# A Nanobody Against an Asp23 Family Protein

A proline set in a helix lies at the centre of this site on the target, an actinomycete Asp23 family protein.

Target sequence: MTAAEAAEKIVGALESVDGLRPATWPVERTAAAVDLSPEVVRIRLIATRLPIPPLLDRATEVVRPVLAGTEWANARLRLVVTDLDGAAFA

Starting nanobody: EVQLLESGGGEVQPGGSLRLSCAASGFTLSDFAMSWYRQAPGKQREWVSTILPDGGIVYAESVKGRFTISRDNAKNTLYLQMSSLRAEDTAVYYCAALKYLGSDYLERIYWGQGTLVTVKP

Structure prediction before any mutation:
């Protein structure tokens, strides 16, 4: 599985996490929110609900199976919330 | 001893359906993140779907709406209901149980032997 294919699968899996979306601003390429290396998989996210820590726990749970059995299975998973959507304050 | 045994593979026409089963022994299936993976000839193994211990379900985009993962805890069995099958779904399908040390560290994957699904052209 290429890095691009893995990024697409990660973005797809994250759709199951209500309250987070990939950080696609200013470019609407959802796979661009994911950087993969053998040591670290970094995912940039926008939160649309609070509190954030349970959302990140859930994101980890759905992303880890995507990476299992790949060259990134043991990479550190780094989830970065880069922005909050106004909906998070409603 | 942890064992996973897949069954239900076979030949099917495009648009057809198959149900894969994965019988688990040596552990309680609902305690693990249970997953399906597949490997097409000449390609790397890819993730298909996962059911989490709490019942949360996730699918790869390529199979959403066509495949349904489920489990029967009383029978300790994982299922994959496949429908609207396409030629690109042709692969060996593997059942896997993912064991984590703590919340984040993947200690081990227990793999089944695989079951072949062939979607005829």
């Amino acid at each position: 599985m290429t890095a691009a294919e893995a990024a697409e699968k990660i973005v797809g899996a994250l759709e199951s996490v209500d309250g987070l979306r990939p950080a696609t601003w200013p470019v609407e390429r959802t796979a661009a929110a994911v950087d993969l290396s053998p040591e670290v998989v970094r995912i940039r996210l926008i939160a649309t609900r609070l509190p954030i820590p349970p959302l990140l726990d859930r994101a980890t749970e759905v992303v880890r199976p995507v990476l299992a059995g790949t060259e990134w299975a043991n990479a550190r998973l780094r989830l970065v919330v880069t922005d909050l959507d106004g909906a998070a304050f409603a | 001893e942890v064992q996973l045994l897949e069954s239900g593979g076979g030949e099917v026409q495009p648009g057809g359906s198959l149900r894969l089963s994965c019988a688990a022994s040596g552990f309680t299936l609902s305690d693990f993140a249970m997953s399906w993976y597949r490997q097409a000839p000449g390609k790397q193994r890819e993730w298909v779907s996962t059911i989490l211990p709490d019942g949360g379900i996730v699918y790869a985009e390529s199979v959403k709406g066509r495949f349904t993962i489920s489990r029967d805890n009383a029978k300790n069995t994982l299922y994959l209901q496949m429908s609207s099958l396409r030629a690109e779904d042709t692969a060996v399908y593997y059942c896997a149980a993912l064991k984590y040390l703590g919340s984040d560290y993947l200690e081990r994957i227990y793999w089944g032997q695989g079951t072949l699904v062939t979607v005829k052209p």

All structures and outcomes here are computed from models of the interface, not measured. Numbering runs sequentially along each chain, following no antibody scheme.

The proline, Pro65, meets the binder's Tyr37 and Trp47 from the framework, Thr50 from the CDR2 loop and Leu98 from CDR3. Each trial makes one or two swaps in the incumbent, the best binder so far, and only an improvement is carried forward.

## Around the central proline

Trial 1 puts phenylalanine in place of Thr50 and tryptophan in place of Leu52, and the complex is predicted to form far less readily. The original CDR2 residues rest against the target's Pro65 and Glu61, respectively, while the variant cannot be placed reliably. Two rings may be more than this space holds.

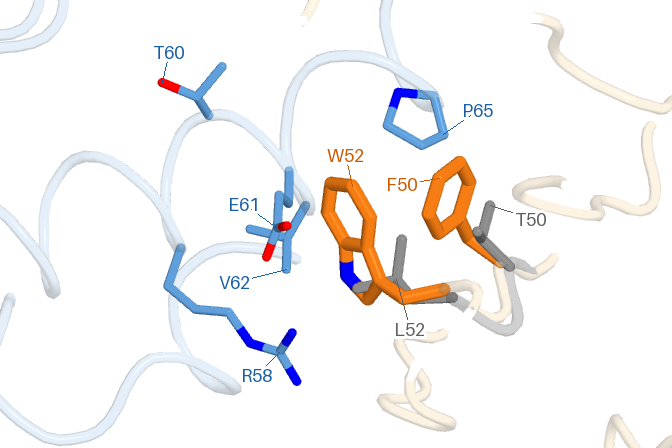
Phe50 and Trp52 (orange) overlaid on the earlier pose, with the old side chains in gray and target residues, including Glu61 and Pro65, in blue. Only one of the repeated predictions is pictured each time, with dashes for its possible hydrogen bonds; the text counts only contacts that most of the models share.

With tryptophan in place of Ser35 in trial 2, predicted binding falls sharply. This CDR1 serine only grazes target Pro65, yet the variant has no dependable pose. A light contact need not mean spare room.

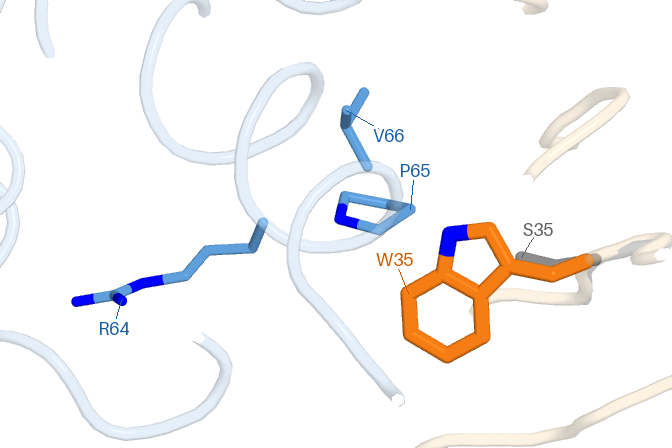
Tryptophan in place of Ser35, overlaid on the earlier pose near target Pro65.

## CDR3 and the helix face

In trial 3, the variant with isoleucine in place of Tyr100 is predicted to fall far short of the incumbent. The tyrosine lies against target Arg64, and no convincing complex emerges with isoleucine. A flat ring plausibly suits arginine better than a branched chain does.

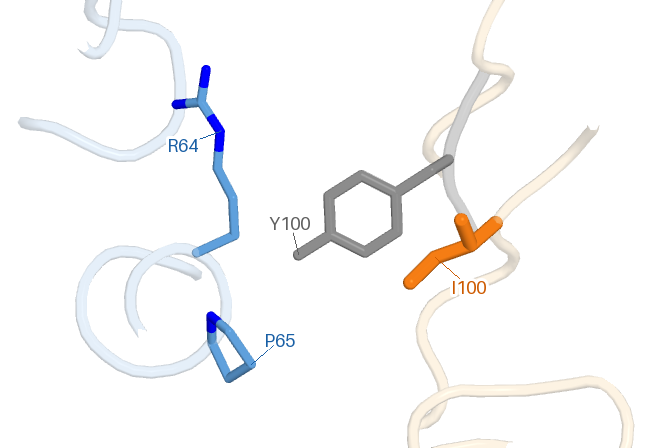
Isoleucine in place of Tyr100, overlaid on the earlier pose beside target Arg64 and Pro65.

Given threonine in place of Asp104 and asparagine in place of Tyr105 in trial 4, the complex is expected to form far more readily. Asp104's backbone hydrogen bond to target Arg64 gives way to light contacts with Asp57, Thr60 and Arg64, while position 105 stops brushing target Asn74. Elsewhere, binder Tyr100 gains a hydrogen bond to the backbone of target Glu61, Leu52 reaches target Arg58, and Tyr37 takes over from Leu98 against target Ala68.

Removing a negative charge near the target's acidic Asp57 and Glu61 may help, though neither swap can be credited alone. Both are carried forward.

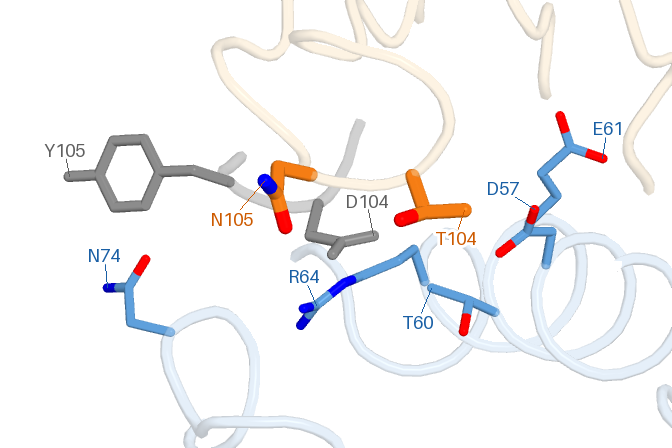
The swaps to Thr104 and Asn105, with target Asp57, Thr60, Arg64 and Asn74.

With isoleucine in place of Leu106 and leucine in place of Ile109 in trial 5, modelled binding drops steeply. Position 106 loses its faint touch on target Arg64 and position 109 loosens against target Ala68, although binder Leu98 now meets Arg64. These side chains are isomers, so shape probably matters here.

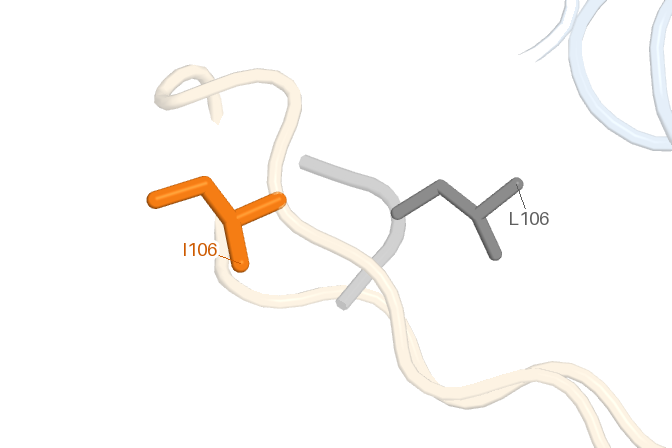
Isoleucine in place of Leu106, with the old binder overlaid on the new pose.

The trial 6 variant, with methionine in place of Ser35 and glutamine in place of Tyr100, greatly underperforms the incumbent in prediction. Tyr100 engages the target's Glu61 and Arg64, whereas the variant finds no reliable position. Either the missing ring or crowding near target Pro65 could be responsible.

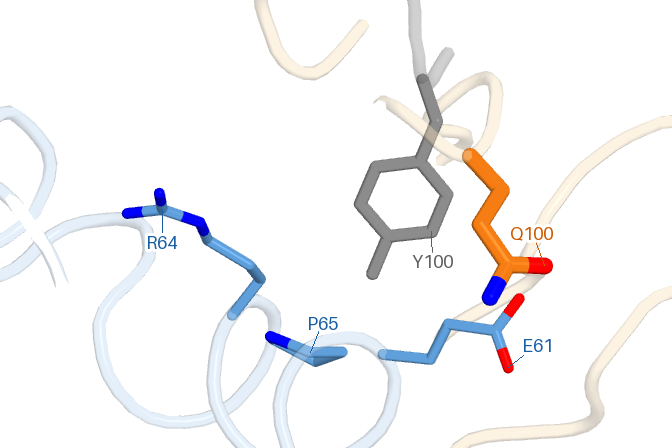
Glutamine in place of Tyr100, overlaid on the earlier pose near target Glu61 and Arg64.

## The two arginines and their neighbours

If the binder takes glutamine in place of Asp54, as in trial 7, the complex is predicted to form much less readily. The aspartate makes a salt bridge with target Arg58, and the neutral amide leaves the pose uncertain. This lone swap suggests that the charge matters.

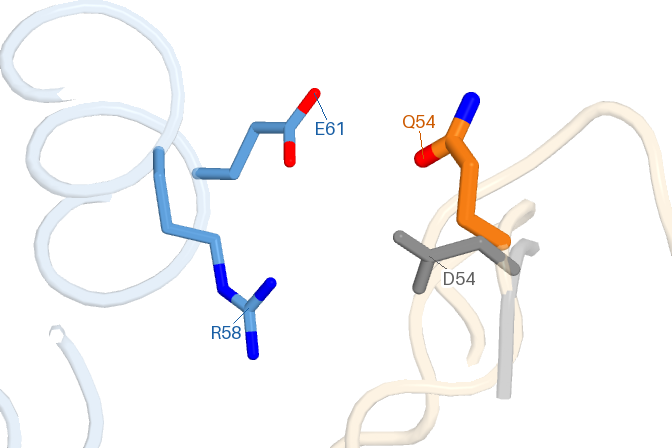
Glutamine in place of Asp54, with target Arg58 and Glu61.

With glutamate in place of Asp54 and phenylalanine in place of Leu98 in trial 8, computed binding falls heavily. The incumbent's residues meet target Arg58 and Pro65, but the variant's contacts cannot be assigned. The charge survives, so glutamate's extra length or the ring's bulk may be at fault.

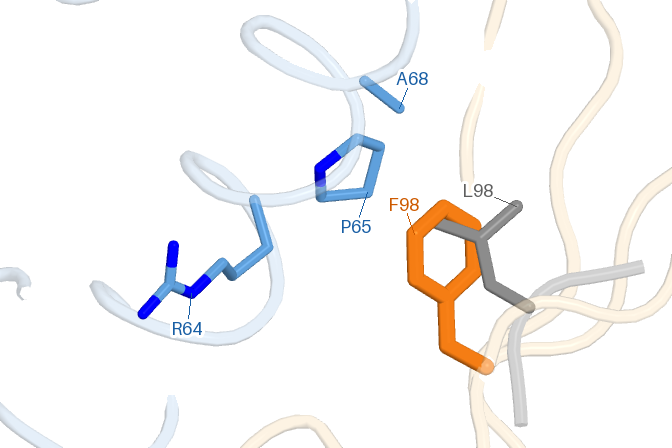
Phenylalanine in place of Leu98, with target Arg64, Pro65 and Ala68.

Trial 9's variant, with serine in place of Tyr100 and tryptophan in place of Ser103, is predicted to underperform the incumbent. Position 100 lets go of target Glu61 and Arg64. Position 103, formerly just brushing target Asp57, now hydrogen-bonds through its backbone to the target's Arg64 and Leu77 and lies against Leu77 and Arg78. These gains may partly offset the lost ring.

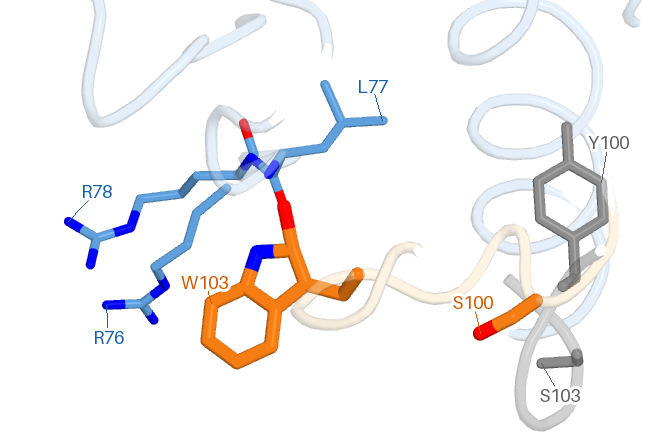
The swaps to Ser100 and Trp103, with target Leu77 and Arg78 and the old binder overlaid on the new pose.

Trial 10 sets tyrosine in place of Leu52 and glutamate in place of Gly56, and the complex is expected to form far less readily. Leucine fits against target Arg58 and Glu61, and glycine skims that arginine. The variant has no trustworthy pose, perhaps through crowding or repulsion from binder Asp54.

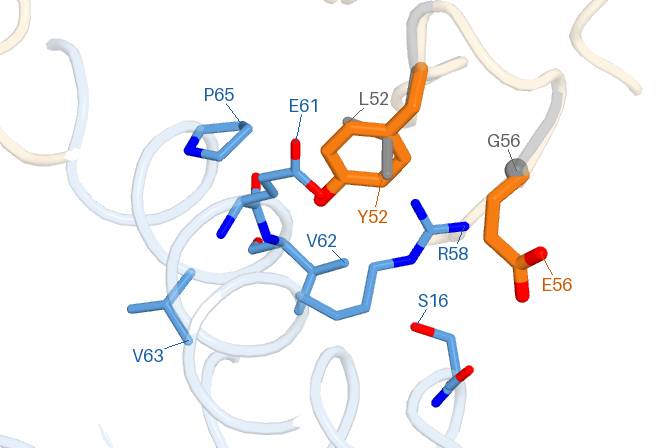
The swaps to Tyr52 and Glu56, overlaid on the earlier pose near target Arg58 and Glu61.

With leucine in place of both Val58 and Tyr100 in trial 11, predicted binding falls sharply. Binder Leu58 keeps target Val62 but loses Ala13 and Ser16, while Leu100 retains the tyrosine's packing partners without its hydrogen bond. Among other shifts, binder Lys64 loses its salt bridge to target Glu15. Hydrophobic character alone seems insufficient to preserve the fit.

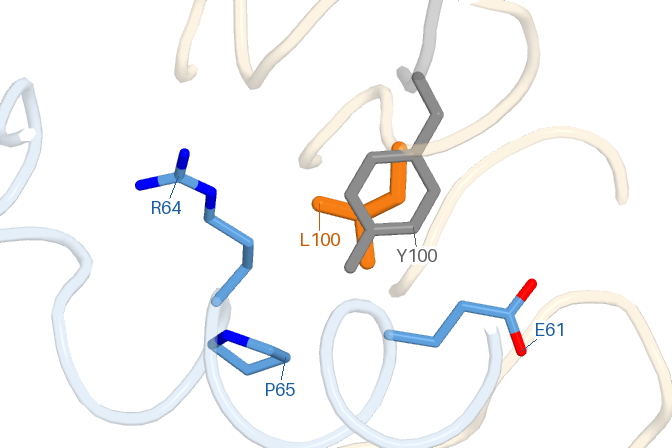
Leucine in place of Tyr100, with target Glu61, Arg64 and Pro65.

The trial 12 variant, with tryptophan in place of Leu52 and arginine in place of Tyr100, trails far behind the incumbent in modelled binding. No credible arrangement replaces the old contacts with target Arg58, Glu61 and Arg64. Bulk at position 52 is again suspect, as is a positive charge beside Arg64.

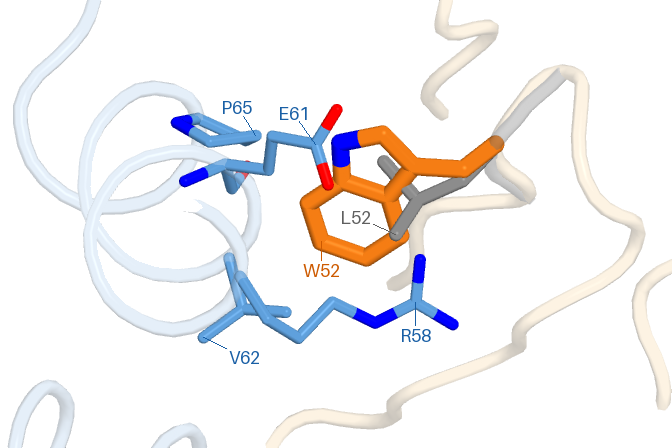
Tryptophan in place of Leu52, overlaid on the earlier pose near target Arg58 and Glu61.

Given phenylalanine in place of Tyr100 and glycine in place of Ser103 in trial 13, the complex is predicted to form about as readily. The ring still rests on target Arg64, though contacts with target Glu61 and Asp57 disappear. The ring therefore appears to matter more than its hydroxyl. The incumbent stays.

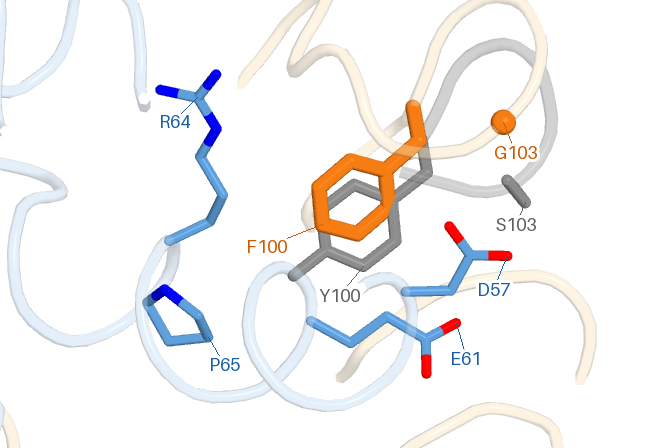
The swaps to Phe100 and Gly103, with target Asp57, Glu61 and Arg64.

## CDR1

With tyrosine in place of Ser35 and glutamine in place of Ser103 in trial 14, computed binding drops steeply. The serines lightly touch target Pro65 and Asp57, and the variant's placement is unresolved. Lack of room at position 35 would fit all three larger residues tried there.

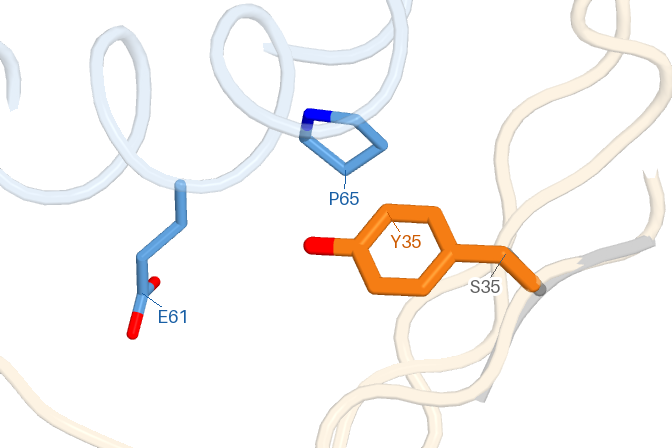
Tyrosine in place of Ser35, overlaid on the earlier pose near target Glu61 and Pro65.

Trial 15's variant, with glycine in place of Asp31 and threonine in place of Met34, is expected to underperform the incumbent. Neither position holds the target before or after, so direct contacts offer no explanation. The effect may be indirect, since binder Tyr100 loses its hydrogen bond and Ile109 leaves target Ala68, although Trp111 gains target Gly69.

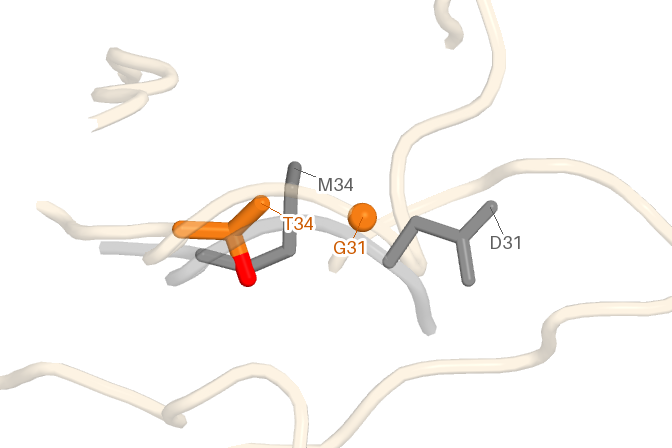
Glycine in place of Asp31 and threonine in place of Met34.

## CDR2 and the seam between helices

Trial 16 puts phenylalanine in place of Gly56, and the complex is predicted to form more readily. Where glycine only skims target Arg58, the ring lies across the target's Ser16, Arg58 and Val62, spanning two helices. The added packing apparently outweighs the loss of binder Lys64's salt bridge to target Glu15. This variant becomes the incumbent.

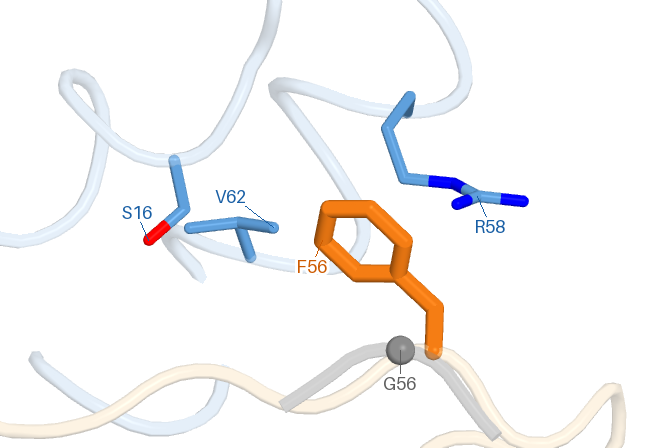
Phenylalanine in place of Gly56, with target Ser16, Arg58 and Val62.

With tyrosine in place of Phe56 and histidine in place of Ile109 in trial 17, modelled binding falls heavily. Tyrosine keeps the ring's contacts and adds a hydrogen bond to the backbone of target Ser16, but histidine scarcely reaches target Ala68, isoleucine's partner. That loosening recalls trial 5, though neither swap is isolated.

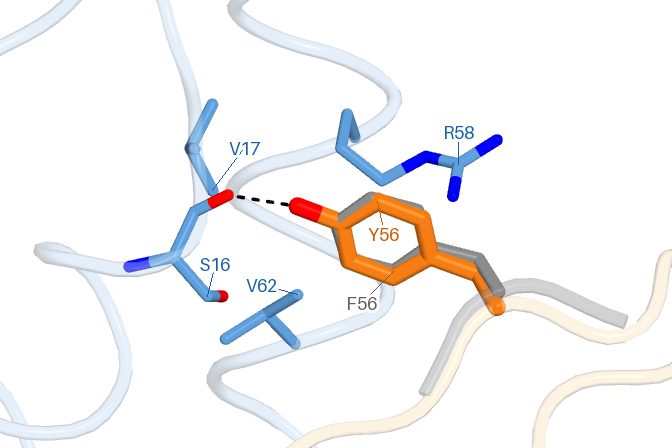
Tyrosine in place of Phe56, with target Ser16, Arg58 and Val62.

The trial 18 variant, with tyrosine in place of Thr50 and phenylalanine in place of Val58, is predicted to fall far below the incumbent. Threonine sits on target Pro65, and valine against target Ala13, Ser16 and Val62. The rings yield no dependable pose and probably overfill these spaces.

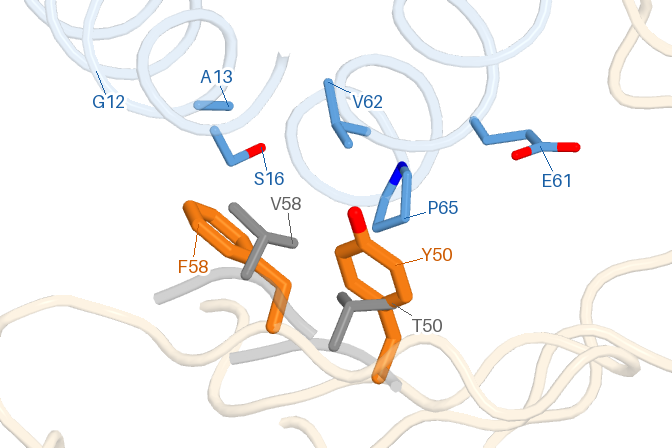
The swaps to Tyr50 and Phe58, with target Ala13, Ser16, Val62 and Pro65.

Given leucine in place of Phe56 and aspartate in place of Leu98 in trial 19, the complex is expected to form far less readily. The old residues cover the seam and target Pro65, and the variant cannot be positioned with confidence. Losing the ring or burying a charge against proline could each be costly.

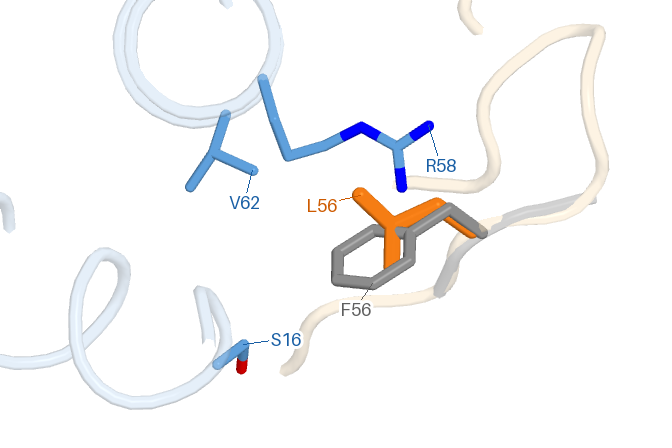
Leucine in place of Phe56, overlaid on the earlier pose near target Ser16, Arg58 and Val62.

## The whole interface

The best design is that of trial 16, carrying Phe56, Thr104 and Asn105. Its predicted binding is far better than the starting nanobody's, and its interface is modelled with moderate confidence.

Final sequence: EVQLLESGGGEVQPGGSLRLSCAASGFTLSDFAMSWYRQAPGKQREWVSTILPDGFIVYAESVKGRFTISRDNAKNTLYLQMSSLRAEDTAVYYCAALKYLGSTNLERIYWGQGTLVTVKP

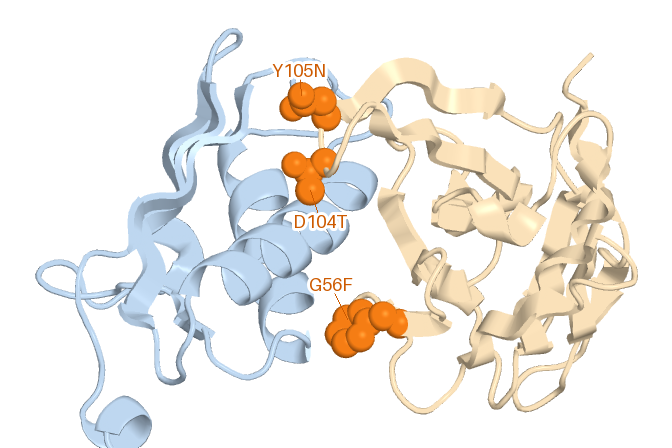
The final complex, with the target pale blue, the binder pale orange and the changed side chains as orange spheres.

The predictions favor a close, uncharged fit around target Pro65, supplied by the binder's Tyr37, Trp47, Thr50 and Leu98, with a small Ser35 alongside. In CDR2 they favor aspartate at 54 to pair with target Arg58, phenylalanine at 56 to span the helices, and the aliphatic Leu52 and Val58. In CDR3 they favor an aromatic ring at 100 against target Arg64, the neutral pair Thr104 and Asn105, and probably isoleucine at 109 against target Ala68. They argue against bulk at binder position 35, losing the charge at 54 or the ring at 100, and, on the evidence of paired swaps only, large aromatics at 50, 52 and 58.